# Fitting a Nanobody to a Greasy Groove with a Charged Rim on CcdB

CcdB, a bacterial toxin that poisons DNA gyrase, sets a binder a mixed chemical problem. The site targeted here has a nonpolar floor of tryptophan, tyrosine, proline, methionine and aliphatic side chains. Around it sit threonines, an asparagine, a histidine and basic residues. A binder has to cover the greasy part while giving the polar groups suitable partners.

The binder is a nanobody, which reaches its target mainly through three loops, CDR1, CDR2 and CDR3. Structures and outcomes alike are computed, not measured: the binding effects are plausible, but they are only predictions.

Target, CcdB: MLKQFNVYRNPSPATSKIWPYYIIIQNDCYEDLTTRTIVPLMQNRSLSLWHRHIAPKINIEFDTWVLYAPMITNLNILKINHNDFVCNLKSARHDVVAAVDALITGI

Starting nanobody: QVQLQESGGGLEQPGGSLRLSCATSGVSFIRTLLGWYRQAPGKQRELVATFISEDIIFYADFVEGRFTISRDNAKNTVYLQMNGLRPEDTAVYYCHALQIYNPPADTEEYWGQGTQVTVSS

Numbering runs sequentially along each chain. In the starting model, the nanobody's L33 (CDR1) and I100 (CDR3) pack on the target's W19, and R31 (CDR1) packs on M71. D61, just past CDR2, forms a salt bridge with the target's R45. Each trial below changes the best design so far, which at first is this one.

## Trial 1: I56M/F58H/Y59N

Three neighboring CDR2 residues of the binder change together. I56 packs on the target's Y68 and F58 on its R45, while Y59 has no steady contact. Can this stretch take a more flexible side chain and two more polar ones?

Prediction: the combination is damaging, and the starting design remains the best. The new side chains are not placed reliably enough for their contacts to be read. One plausible reason is that H58 and N59 give up nonpolar, aromatic surface, but the three substitutions cannot be separated.

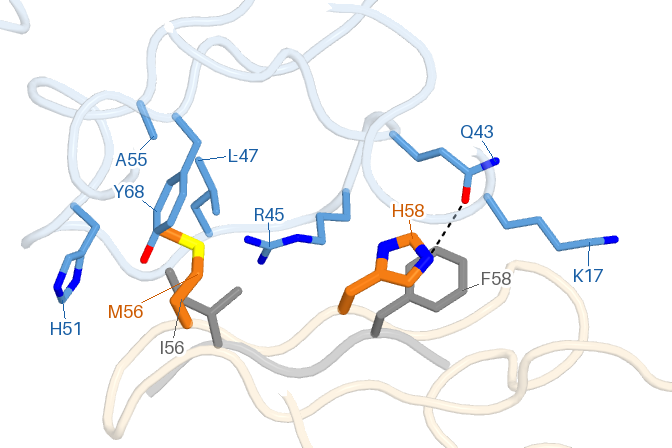
Close-up of I56M and F58H near the target's R45, H51 and Y68, with the old side chains in gray, the new ones in orange and the target's residues in blue. These views use one predicted model apiece and draw its polar contacts as dashes; the discussion ignores those that don't recur across predictions.

## Trial 2: T50N/F58Y

Both substitutions are in CDR2. T50 packs on the target's I18, and F58 packs on R45. Would a larger polar side chain at 50 and an added hydroxyl at 58 serve the binder better?

Prediction: the pair is expected to hurt, so the starting design stays in place. Again the model is too unsure of the new side chains to show what they touch. The polar amide of N50 may suit nonpolar I18 poorly, though nothing here tells its effect from that of Y58.

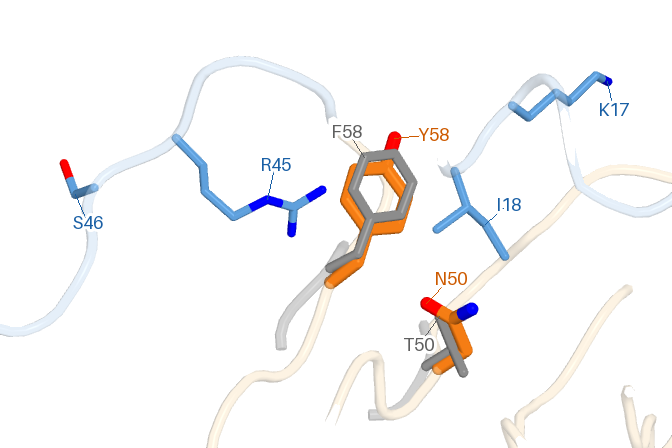
Close-up of T50N and F58Y near the target's I18 and R45.

## Trial 3: I52V/F58Y/P104F

I52 in CDR2 packs on the target's I18 and M42, and F58 packs on R45. In CDR3, P104 packs on N10, Y22 and L75, and its backbone hydrogen-bonds to T15. What happens when I52 is trimmed, F58 gains a hydroxyl and P104 becomes a large aromatic?

Prediction: this trio is strongly advantageous, and all three substitutions carry forward. V52 now packs on I18 and W19, and Y58 on I18. F104 keeps the old packing partners and adds I38, P40 and T73, while the backbone hydrogen bond to T15 passes to the binder's P103. The wider nonpolar contact of F104 is a likely contributor, but the trial does not isolate it.

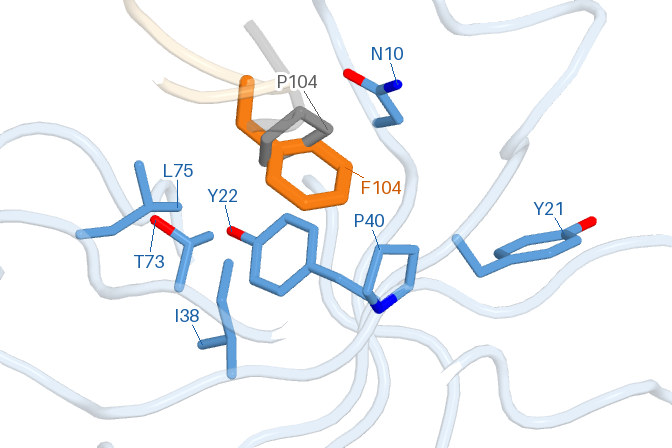
Close-up of P104F near the target's Y22, I38, P40, T73 and L75.

## Trial 4: P103T

P103, in CDR3, packs on the target's W19, M71 and T73, and its backbone hydrogen-bonds to T15. Can a small polar residue replace it?

Prediction: affinity falls, and P103 stays. T103 packs on T73 and L75 but loses W19, M71 and the backbone bond to T15. Nearby, the side chain of N102 gives up its hydrogen bonds to T73 and to the backbone of N74, although the backbone of N102 now bonds to T73 and Y58 reaches Q43. The likely reason is that a polar side chain covers this nonpolar surface less well.

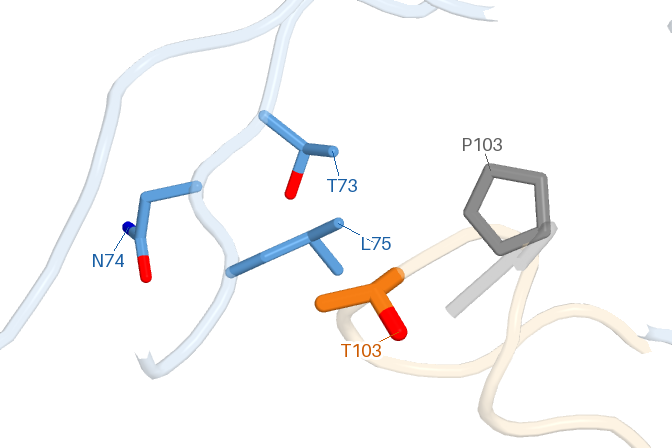
Close-up of P103T near the target's T73, N74 and L75, with the old binder laid onto the new pose.

## Trial 5: T50L/D55E/P103T

P103T returns with two CDR2 substitutions. T50 packs on the target's I18, D55 packs on H51, and P103 makes the contacts just described. Could a greasier residue 50 and a longer acid at 55 make up for the change at 103?

Prediction: the trio strongly destabilizes the complex, so none of it is kept. L50 still packs on I18, and E55 even adds a hydrogen bond to H51. T103, however, again loses W19, M71 and its bond to T15, while V52 and Y58 lose their packing on I18. P103T also fares badly alone, so it probably contributes here; the shares of T50L and D55E remain unknown.

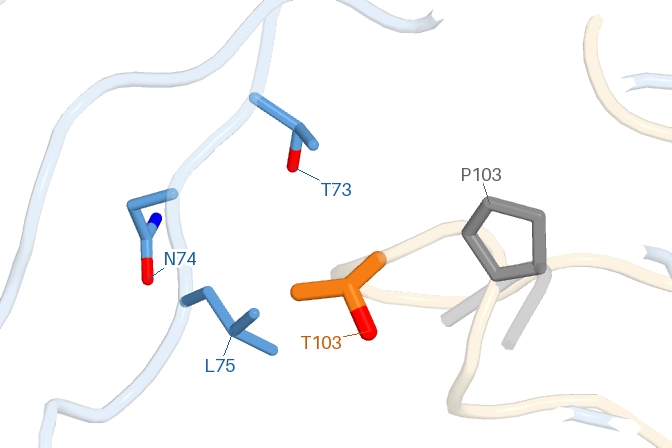
Close-up of P103T, tried with T50L and D55E, near the target's T73, N74 and L75, with the old binder laid onto the new pose.

## Trial 6: N102Y

N102 is in CDR3, where its side chain hydrogen-bonds to the target's T73 and to the backbone of N74. Would a large aromatic ring do more at this spot?

Prediction: the substitution is expected to hurt badly, and N102 remains. Y102 only grazes N74, and both hydrogen bonds are gone. Next to it, F104 loses T73 and L75 but gains W19. Tyrosine can form hydrogen bonds too, but its bulkier side chain probably cannot stand in for the compact amide here.

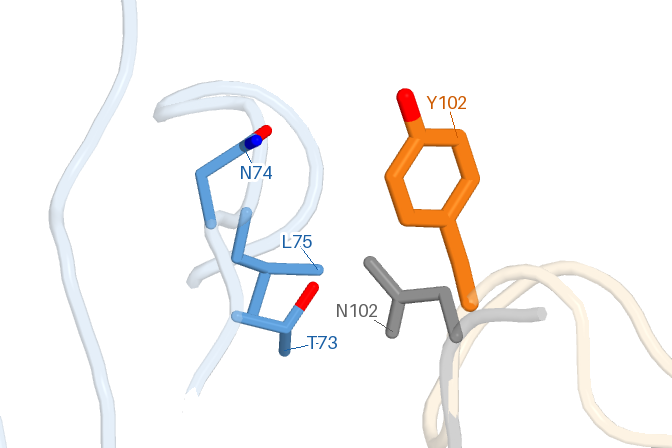
Close-up of N102Y near the target's T73, N74 and L75.

## Trial 7: R31L/I100M/N102D

R31 in CDR1 packs on the target's M71. In CDR3, I100 packs on W19 and M71, and N102 makes its two hydrogen bonds. Can the binder trade a positive charge for a greasy side chain, reshape I100 and put an acid at 102, all at once?

Prediction: the combination is severely damaging, and the best design so far is unchanged. The model does not settle on a trustworthy placement for any of the three. Replacing the neutral amide of N102 with a negative charge may disturb its hydrogen bonding, but the loss cannot be assigned to one position.

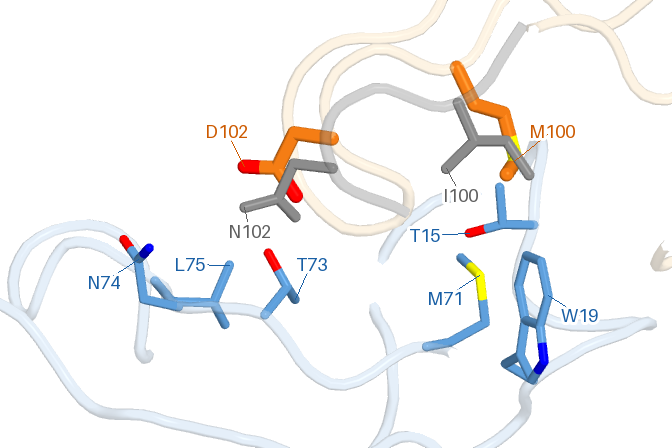
Close-up of I100M and N102D near the target's W19, M71, T73 and N74.

## Trial 8: L33I

L33, in CDR1, packs on the target's W19. Isoleucine has the same number of carbons, branched closer to the backbone. Does that small change of shape matter?

Prediction: affinity falls sharply, so L33 is retained. I33 still packs on W19 and even adds I18. Elsewhere, R31 loses M71 and Y58 loses I18. Those losses may play a part, but the contacts do not fully explain so large a drop from so mild a substitution.

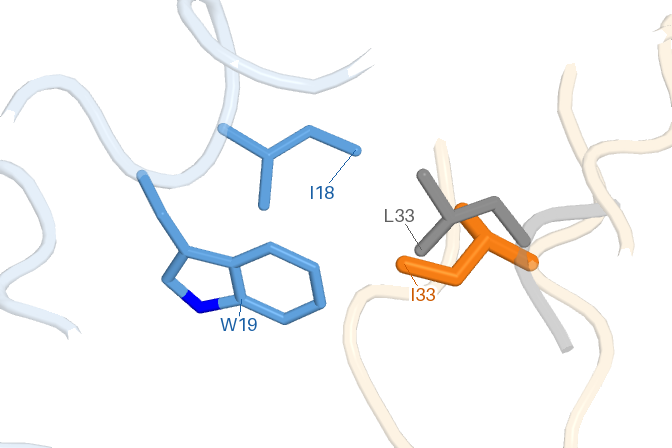
Close-up of L33I near the target's I18 and W19.

## Trial 9: R31W/P103I/T107S

R31 packs on the target's M71. P103 packs on W19, M71 and T73 and bonds through its backbone to T15, while T107, also in CDR3, lies lightly against A14 and T15. What if the first two become larger nonpolar residues and T107 is trimmed?

Prediction: the trio is strongly damaging, and nothing is carried over. I103 keeps the backbone bond and its packing on W19 and M71, and trades T73 for P40. W31 has only slight contact with M71, S107 only with A14, and N102 loses its bond to T73. Tryptophan's bulk may fit poorly at 31, but that is unproven in a triple change.

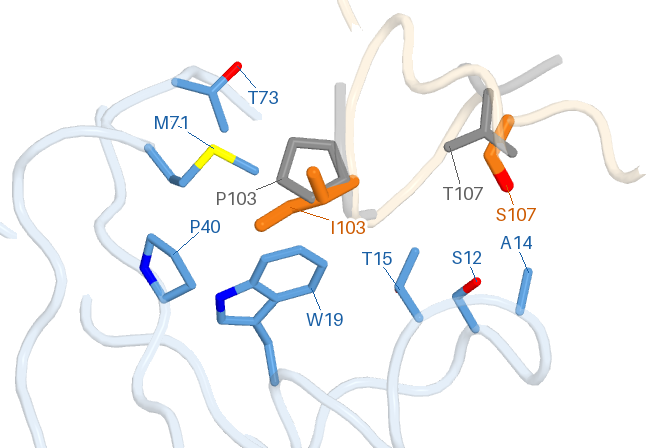
Close-up of P103I and T107S near the target's A14, T15, W19, P40 and M71.

## Trial 10: I56N/F104E

I56 in CDR2 packs on the target's L47, H51 and Y68. F104 in CDR3 packs on N10, Y22, I38, P40, T73 and L75. Can these greasy contacts give way to an amide and an acid?

Prediction: the pair is expected to hurt greatly, and both original residues stay. N56 keeps only light contact with M42, L47 and Y68. E104 still lies against N10, Y22, I38 and L75 but loses P40 and T73. A negative charge among largely nonpolar residues is a likely cost, though I56N may add its own.

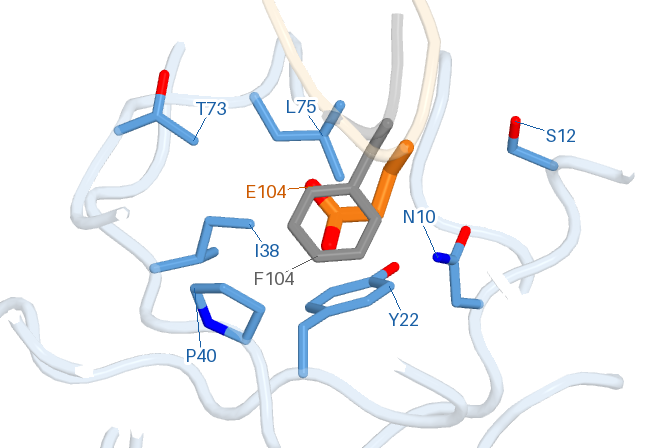
Close-up of F104E near the target's N10, Y22, I38, P40 and L75.

## Trial 11: S53L

S53, in CDR2, lies lightly against the target's H51 and Y68. Would a larger nonpolar side chain make more of this spot?

Prediction: the substitution destabilizes the complex, leaving S53 in place. L53 does pack on Y68, but the neighboring D55 loses its contact with H51. Leucine's extra bulk may disturb that neighbor, so the gain at one residue comes with a loss at the next.

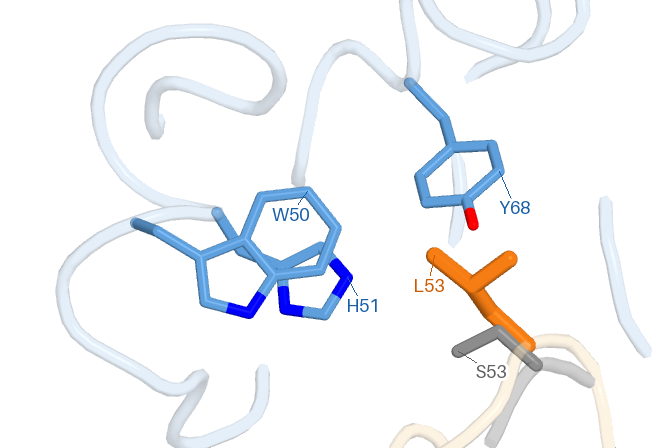
Close-up of S53L near the target's W50, H51 and Y68.

## Trial 12: Y58K/T107E

Y58 in CDR2 packs on the target's I18, and T107 in CDR3 touches A14 and T15 lightly. Could two charged side chains, one basic and one acidic, find polar partners?

Prediction: the pair is strongly damaging despite its new contacts, so neither substitution is kept. K58 still packs on I18 and adds a hydrogen bond to Q43; E107 bonds to S12 and packs on A14. One possible cost is placing the positive charge of K58 near the target's basic K17 and R45. The contacts alone would not foretell this result.

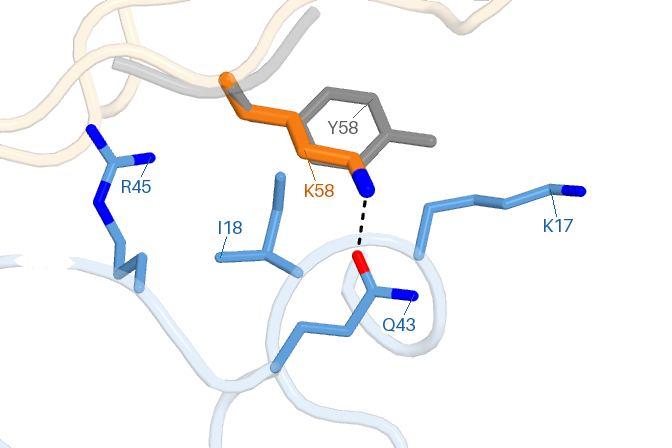
Close-up of Y58K near the target's K17, I18, Q43 and R45.

## Trial 13: Y58R/L98D/T107I

Y58 packs on the target's I18, L98 in CDR3 packs on A14, and T107 touches A14 and T15 lightly. Will the interface accept an arginine, an aspartate and an isoleucine in their places?

Prediction: affinity falls heavily, and all three original residues remain. No new side chain has a dependable position in the model. R58 brings positive charge toward a basic area and D98 replaces a nonpolar contact with a charge, so either could be costly; the trial cannot say which dominates.

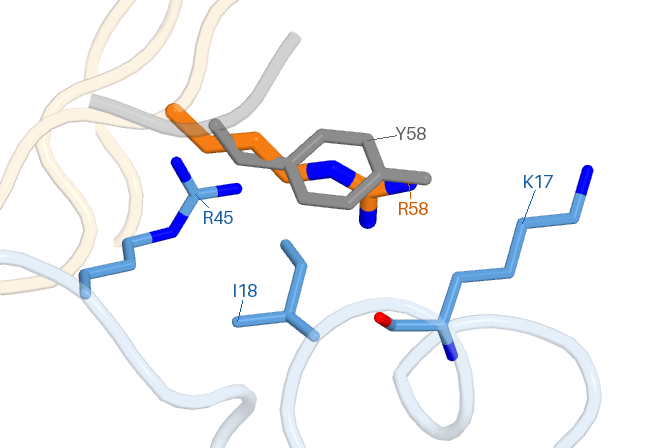
Close-up of Y58R near the target's K17, I18 and R45.

## Trial 14: V52L/I100F/T107W

V52 packs on the target's I18 and W19, I100 on W19 and M71, and T107 lies lightly against A14 and T15. Do three larger nonpolar side chains cover the site better?

Prediction: the combination is expected to hurt, and the best design so far holds. F100 keeps its partners and W107 packs on S12, A14 and T15, but L52 swaps I18 and W19 for M42. R31 also loses M71, and the backbone of I57 loses its hydrogen bond to R45. Added bulk may be shifting the loops, though its source is not isolated.

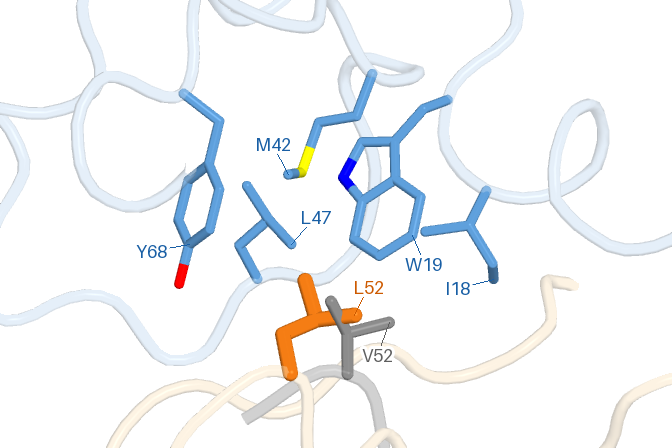
Close-up of V52L near the target's I18, W19, M42 and Y68.

## Trial 15: N102G

The side chain of N102 hydrogen-bonds to the target's T73 and to the backbone of N74. What remains if that side chain is removed altogether?

Prediction: the substitution is damaging, so N102 stays. The backbone of G102 bonds to T73, but the side-chain bonds are lost. P103 also loses its bond to T15 and its packing on W19 and M71, while D106 gains a salt bridge with K79. The likely reason is the missing amide, perhaps along with glycine's greater flexibility.

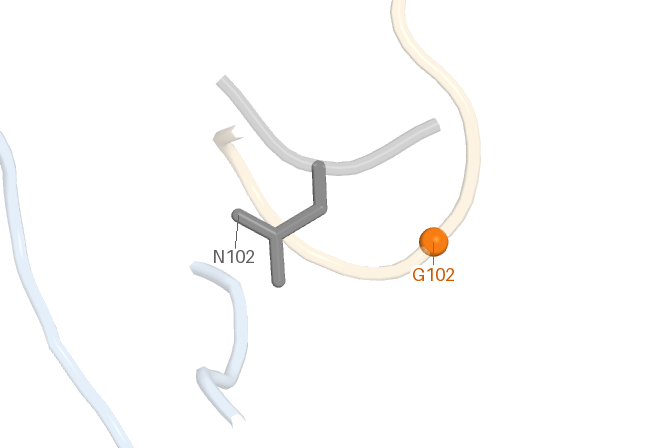
Close-up of N102G, with the old binder laid onto the new pose and no target residue close enough to be drawn.

## Trial 16: L33W/V52A/P103S

L33 packs on the target's W19, and V52 on I18 and W19. P103 packs on W19, M71 and T73, with its backbone bonded to T15. Can one much larger side chain make up for two smaller ones?

Prediction: the trio strongly destabilizes the complex, and none of it is adopted. W33 packs on T15, I18 and W19, but A52 keeps only W19, and S103 merely brushes T73, N74 and L75. Less nonpolar cover at 52 and 103 is a reasonable explanation, though the effect of W33 is not separated.

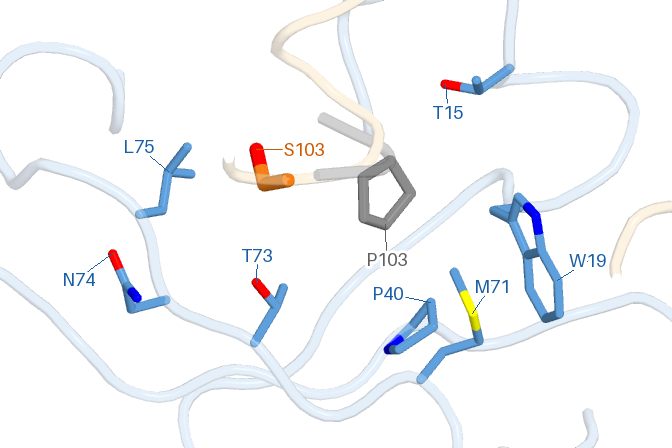
Close-up of P103S near the target's T15, W19, M71 and T73.

## Trial 17: S53N/F104V

S53 lies lightly against the target's H51 and Y68. F104 packs on N10, Y22, I38, P40, T73 and L75. Can the binder afford a smaller nonpolar residue at 104 while 53 takes on an amide?

Prediction: the pair is advantageous, and both substitutions carry forward. N53 hydrogen-bonds to Y68. V104 keeps Y22, I38 and L75 but gives up N10, P40 and T73, and V52 and P103 lose some packing too. The new polar contact may outweigh the lost surface, but the two effects are not separated.

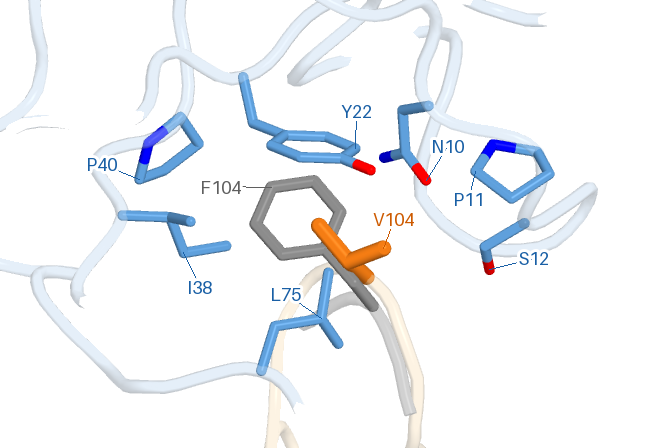
Close-up of F104V near the target's N10, Y22, I38, P40 and L75.

## Trial 18: P103F

In the best design so far, P103 packs on the target's W19 and T73, and its backbone bonds to T15. With the smaller V104 now beside it, does a large aromatic ring suit position 103?

Prediction: affinity rises, and P103F is kept. F103 retains the backbone bond and packs on W19, Y22, I38, P40, M71 and T73. V52 regains W19, while V104 gives up I38. As a single substitution, this gain belongs to P103F, and the broad nonpolar surface of the ring is the likely reason.

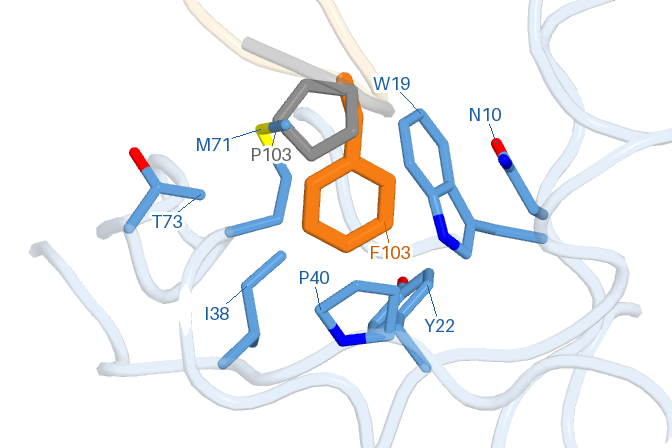
Close-up of P103F near the target's W19, Y22, I38, P40, M71 and T73.

## The overall best design

The design from trial 18 is the overall best, with a predicted affinity far higher than that of the start. It carries I52V, S53N, F58Y, P103F and P104V.

Final nanobody: QVQLQESGGGLEQPGGSLRLSCATSGVSFIRTLLGWYRQAPGKQRELVATFVNEDIIYYADFVEGRFTISRDNAKNTVYLQMNGLRPEDTAVYYCHALQIYNFVADTEEYWGQGTQVTVSS

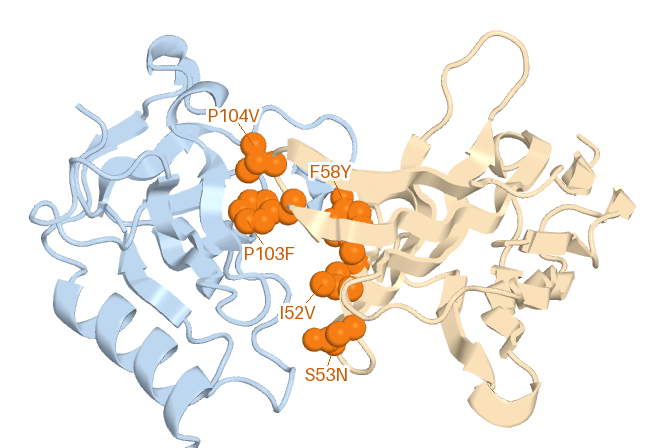
The whole final complex, with the target in pale blue, the binder in pale orange and the side chains that differ from the start as orange spheres.

## What this target wants from a binder

The predictions favor a nonpolar center. Position 103 carries much of it: phenylalanine spans W19, Y22, I38, P40 and M71, while threonine does worse and serine appears only in a losing combination. Isoleucine also sits in a losing combination, so greasiness alone may not be enough. Position 104 favors a nonpolar side chain, with phenylalanine and then valine each arriving in an improved design, and glutamate in a much poorer one. Position 33 favors leucine against W19; even isoleucine is predicted to be costly.

The polar contacts need precision. At 102, asparagine is worth keeping for its bond to the backbone of N74, since both tyrosine and glycine hurt. At 53, asparagine can reach Y68 and comes with a gain, whereas leucine alone does harm. D61 holds its salt bridge with R45 in the final model, and D55 both packs on and hydrogen-bonds to H51.

In the rest of CDR2, valine at 52 and tyrosine at 58 arrive with a large gain, though in company. Tyrosine at 58 also appears in a losing pair, so its value may depend on its neighbors. Lysine and arginine there occur only in losing combinations, which is reason for caution about adding positive charge near K17 and R45.

The broader lesson is to avoid charge against the nonpolar floor, and to avoid judging a substitution by its own new contacts alone. Several side chains here gain a partner while the complex is still predicted to weaken.